# An antibody Fv against ribosome-binding factor A

The target is ribosome-binding factor A from unclassified Gammaproteobacteria.

Target sequence: MAKEFSRSRRVADLIQRELAGLIQRDIQDHDLGMVTLSTIDVSPDLKNAKVFFTCIGNTATLEQVVVRLNAHIGQFRHELSKTLILRSVPKLKFVYDYSLDRANKLTSLIDSLHIDASDTEQNPDQQD

Starting Fv, with heavy (HC) and light (LC) chains each numbered sequentially: VH: QVQLKQSGPGLVQPSQSLSITCTVSGFEIEMEDFHWVRQSPGKGLEWLGLIRDFGKKAYSPAFISRLSISEDNSKSQVFFKMNSLQADDTAIYFCARIDDEIPGRALVYWGQGTSVTVSS VL: DIVMTQSQKFMSTTVGDRVSITCKASQNVDNLLAWYQQKPGQSPKLLIYSASSRYTGVPDRFTGSGSGTDFTLTISNMQSEDLADYFCQQSYDDSLYTFGGGTKLEIK

All structures and binding effects here are computed predictions, not measurements.

## HC CDR3 and its surroundings

Round 1 puts tyrosine in place of HC Asp100 and asparagine in place of LC Tyr92. The aspartate forms salt bridges with target Lys50 and Lys93 and rests against Val95; the original tyrosine packs on target Arg102 and makes a backbone hydrogen bond with it. The predicted effect on the binder's hold is a drastic loosening. No reliable pose emerges, and either mutation could be responsible.

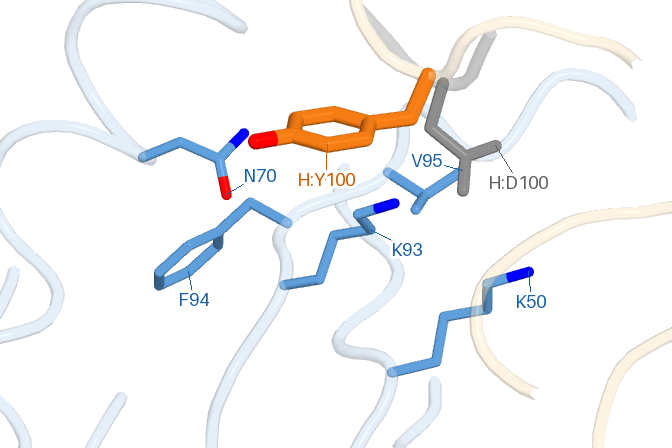
Tyrosine in place of HC Asp100, overlaid on the earlier pose near target Lys50, Lys93 and Val95, with the old side chain gray, the new orange and target residues blue. In every panel, a dashed line is a polar contact in that particular model; some don't hold up in repeat predictions, and the text doesn't count them.

Round 2 puts alanine in place of HC Ile102, which only grazes target Glu63. With this mutation, the binder is predicted to bind about as tightly. Alanine makes no lasting contact, suggesting that this side chain contributes little. The starting design remains the running best.

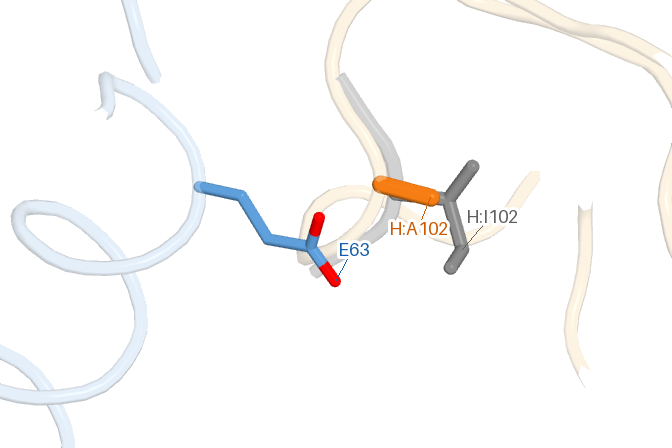
Alanine in place of HC Ile102, beside target Glu63.

Round 3 tests isoleucine alone in place of HC Asp100, the partner of target Lys50 and Lys93. Under this mutation, predicted affinity moves sharply downward. The pose becomes uncertain, probably because a hydrocarbon cannot balance the lysines' positive charges.

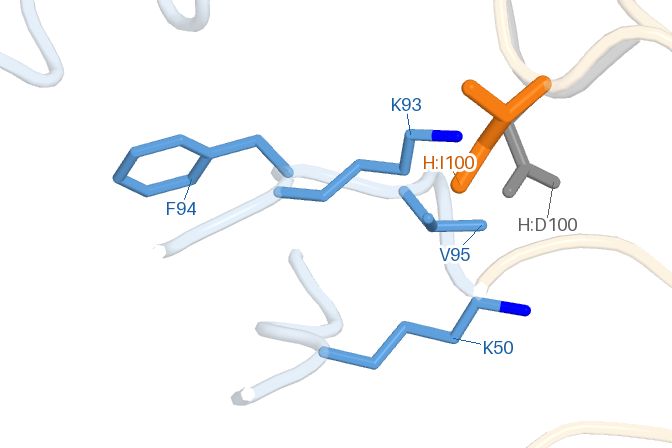
Isoleucine in place of HC Asp100, overlaid on the earlier pose near target Lys50, Lys93 and Val95.

Round 4 combines tryptophan in place of the lysine-paired HC Asp100 with arginine in place of HC Glu101, which brushes target Glu63, Val66, Val67 and Asn70. The model estimates that the pair greatly diminishes binding. No dependable pose remains. Arginine's share is unknown, but all three variants lacking Asp100 are consistent with a need for its carboxylate.

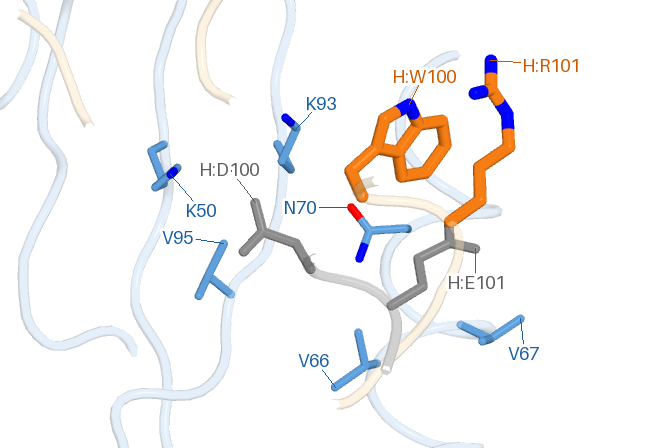
Tryptophan in place of HC Asp100 and arginine in place of HC Glu101, near target Lys50, Val66, Val67 and Lys93.

## The target's helical face

Round 5 puts asparagine in place of HC Gly104, which makes a backbone hydrogen bond with target Tyr98. Here, predicted binding gets worse. The complex cannot be placed with confidence; the loop may need glycine's small size or backbone freedom.

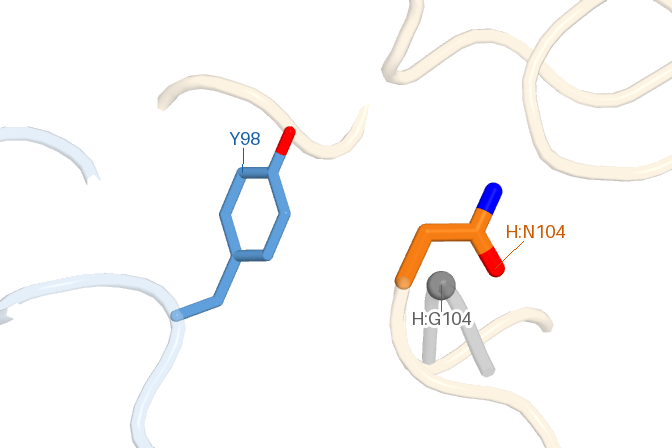
Asparagine in place of HC Gly104, beside target Tyr98.

Round 6 modifies the binder through isoleucine in place of HC Pro103, which lies against target Leu62 and Glu63. Predicted affinity rises, giving a new running best. Isoleucine keeps both contacts, and LC Tyr49 now packs against target Glu63. The branched hydrophobic side chain probably fits this helix surface more fully.

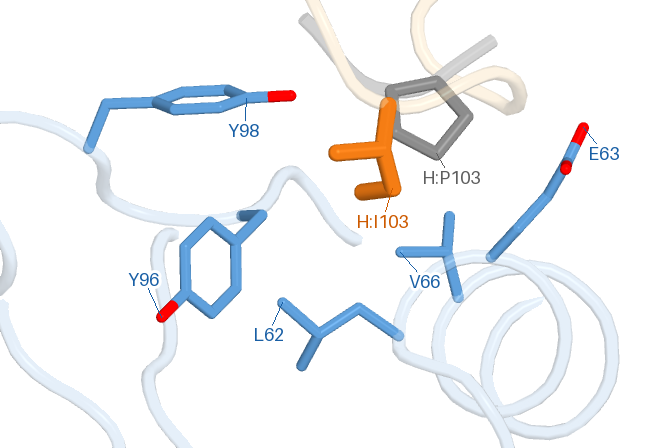
Isoleucine in place of HC Pro103, among target Leu62, Glu63, Val66, Tyr96 and Tyr98.

Round 7 puts phenylalanine in place of LC Leu32, which rests on target Tyr98. The modelled hold becomes tighter, and the mutation joins the running best. Phenylalanine keeps the contact, plausibly offering the tyrosine ring a broader surface. HC Ile103 gains a backbone hydrogen bond with target Glu63, although HC Asp100 loses its bridge to target Lys50.

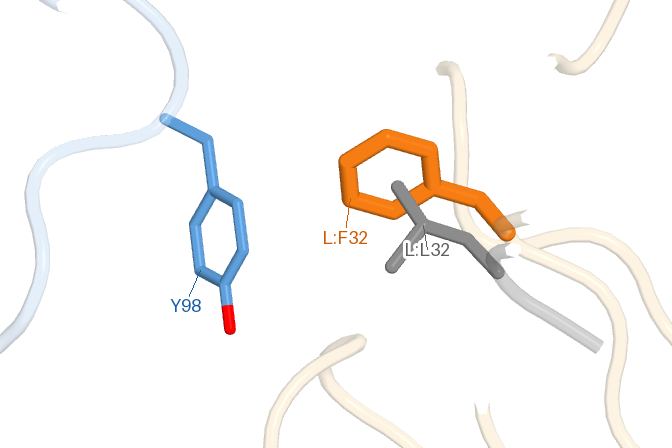
Phenylalanine in place of LC Leu32, beside target Tyr98.

## HC CDR1 and CDR3

Round 8 puts glutamine in place of HC Met31 and methionine in place of HC Arg105. Met31 lies against target Asn48, Lys50, Lys91 and Lys93, with a backbone hydrogen bond to Lys50; Arg105 packs on target Tyr98. With both mutations, the binder is predicted to bind far less tightly. No credible pose results. Polar glutamine may suit the lysines' hydrocarbon stems poorly, but neither mutation is tested alone.

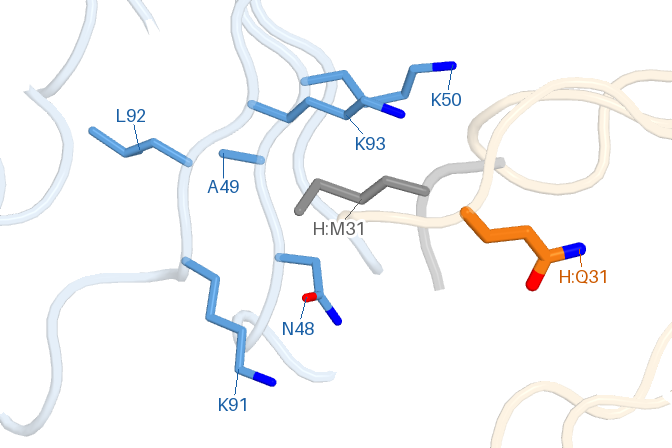
Glutamine in place of HC Met31, overlaid on the earlier pose near target Asn48, Lys50, Lys91 and Lys93.

Round 9 puts isoleucine in place of HC Gly104, whose backbone bonds with target Tyr98. Predicted affinity moves steeply downward. As with asparagine, the pose is unresolved, suggesting that this position accommodates side chains poorly, whether polar or hydrophobic.

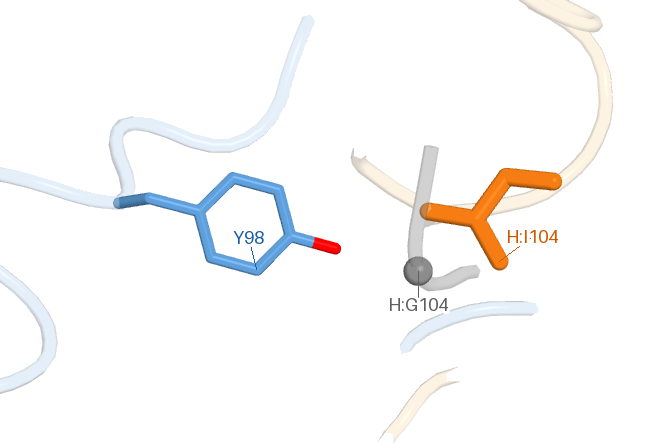
Isoleucine in place of HC Gly104, beside target Tyr98.

Round 10 puts glutamine in place of HC Glu28, which forms a salt bridge with target Lys91. The model estimates essentially unchanged binding, and the running best keeps its glutamate. Glutamine makes no persistent contact, so the bridge seems dispensable, perhaps because water competes for both charges.

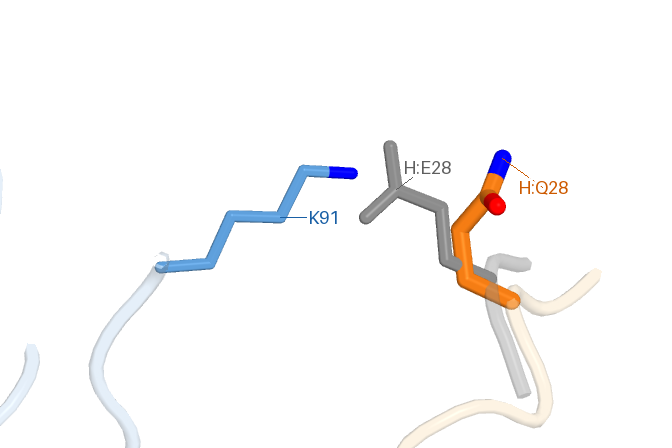
Glutamine in place of HC Glu28, beside target Lys91.

## HC CDR2 and the target's strands

Round 11 puts histidine in place of HC Asp53 and glycine in place of LC Asp30. Asp53 pairs with target Lys50 but sits near the like-charged target Asp41; Asp30 has no stable contact at this stage. Predicted binding gets better, and both mutations enter the running best. Histidine hydrogen-bonds to target Asp41 and packs against it, Lys50 and Phe52, while glycine just reaches target Lys105. HC Asp100 also regains its bridge to target Lys50. Relieved repulsion and added packing are plausible causes, though glycine may contribute.

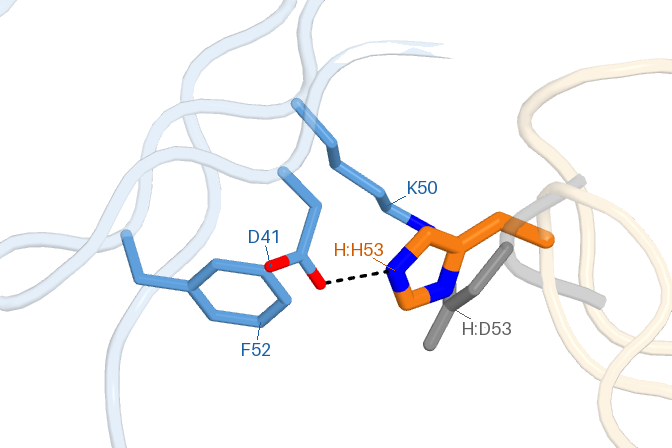
Histidine in place of HC Asp53, among target Asp41, Lys50 and Phe52.

Round 12 brings asparagine in place of HC Phe54, whose ring covers target Asp41, Val42, Ser43 and Asn48. Predicted affinity falls heavily. Asparagine only skims target Asp41, and HC Met31 loses its packing on target Lys91 and Lys93. The broad ring probably anchors this region despite the polar surroundings.

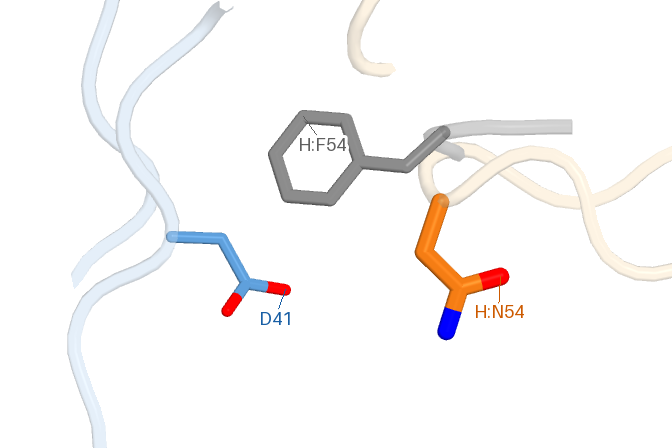
Asparagine in place of HC Phe54 near target Asp41, with the old binder overlaid on the new pose.

## Charged positions across the interface

Round 13 puts tryptophan in place of HC Glu32, which forms a salt bridge with target Lys93, and glutamate in place of LC Asp94, which grazes target Arg102. The predicted hold is much looser. Tryptophan packs on target Lys93, and LC Glu94 and HC Glu101 gain bridges to target Arg102 and Lys93, respectively. HC Asp33 loses its bridge to target Lys50, and HC Met31 its contact with target Lys91. Tryptophan's bulk may disturb HC CDR1, but its effect is not isolated.

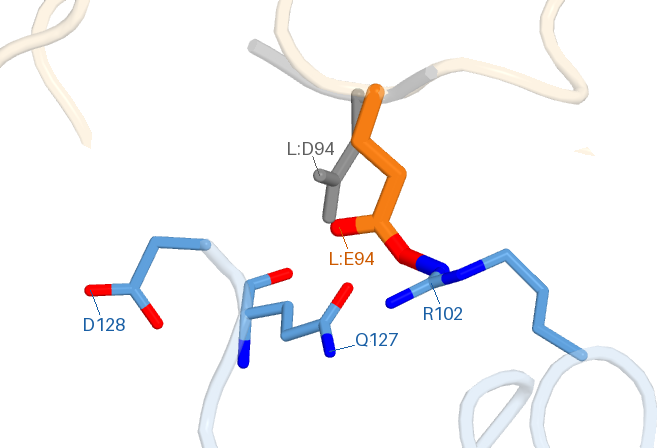
Glutamate in place of LC Asp94, with target Arg102, Gln127 and Asp128.

Round 14 puts asparagine in place of both HC Glu30 and HC His53. Glu30 hydrogen-bonds to target Asn48 near the like-charged Asp45; His53 touches target Asp41, Lys50 and Phe52. With these mutations, the binder is expected to bind less tightly. HC Asn30 has no steady partner, while HC Asn53 keeps the hydrogen bond to target Asp41 but no longer reaches Phe52. Either loss could matter.

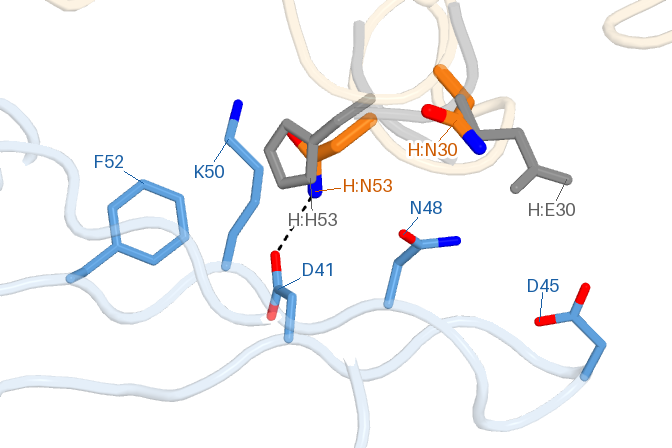
Asparagine in place of HC His53 and HC Glu30, near target Asp41, Asp45, Asn48, Lys50 and Phe52.

Round 15 puts glutamate in place of HC Arg105, which rests on target Tyr98, and serine in place of LC Tyr92, which packs and hydrogen-bonds with target Arg102. Predicted affinity hardly moves, and neither is kept. Glutamate retains the Tyr98 contact and bridges to target Arg102; serine keeps the backbone bond and hydrogen-bonds to target Lys105. These gains may merely offset the lost aromatic packing.

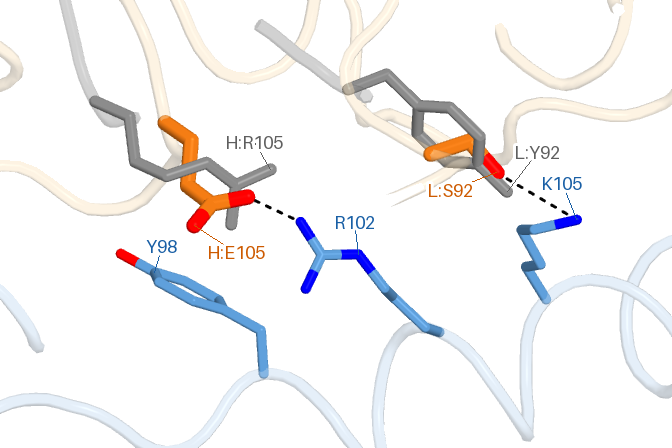
Serine in place of LC Tyr92 and glutamate in place of HC Arg105, near target Tyr98, Arg102 and Lys105.

Round 16 puts glutamate in place of HC Asp33, which pairs with target Lys50, and proline in place of HC Ala106, which has no regular target contact. The model estimates that the pair boosts binding, and both are kept. Neither new residue steadily touches the target, so the contacts do not explain the gain. Proline might stiffen HC CDR3.

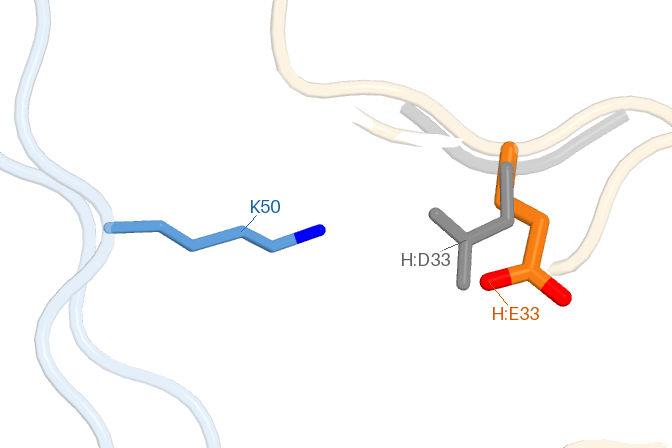
Glutamate in place of HC Asp33, near target Lys50.

## What the target asks of a binder

The best design comes from round 16 and is predicted to bind far better than the start. It carries HC Glu33, His53, Ile103 and Pro106, with LC Gly30 and Phe32.

Final Fv: VH: QVQLKQSGPGLVQPSQSLSITCTVSGFEIEMEEFHWVRQSPGKGLEWLGLIRHFGKKAYSPAFISRLSISEDNSKSQVFFKMNSLQADDTAIYFCARIDDEIIGRPLVYWGQGTSVTVSS VL: DIVMTQSQKFMSTTVGDRVSITCKASQNVGNFLAWYQQKPGQSPKLLIYSASSRYTGVPDRFTGSGSGTDFTLTISNMQSEDLADYFCQQSYDDSLYTFGGGTKLEIK

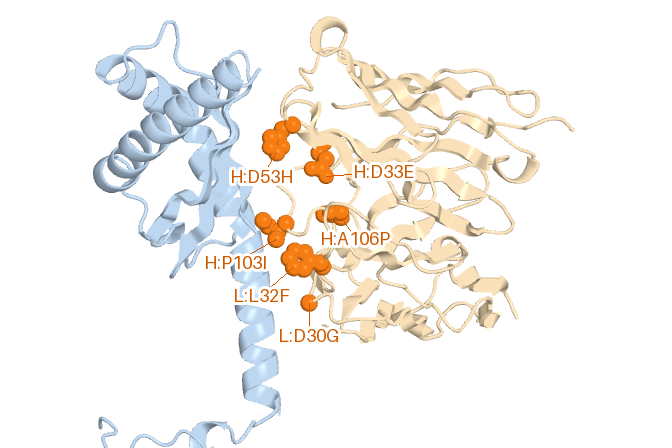
The final complex, with the target pale blue, the binder pale orange and the mutated side chains as orange spheres.

On the target's strands, the predictions favor a carboxylate at HC 100 facing Lys50 and Lys93, and an aromatic ring at HC 54 covering Asp41 to Ser43. Paired mutations give more tentative support to HC Met31, Glu32 and His53. On the helical face, they favor isoleucine at HC 103 against target Leu62 and Glu63, with glycine at HC 104 and phenylalanine at LC 32 meeting target Tyr98.

The predictions argue against making HC 100 hydrophobic, shrinking HC 54 to a polar residue or adding a side chain at HC 104. HC 28 and HC 102 appear more forgiving, and an extra salt bridge does not by itself ensure tighter predicted binding.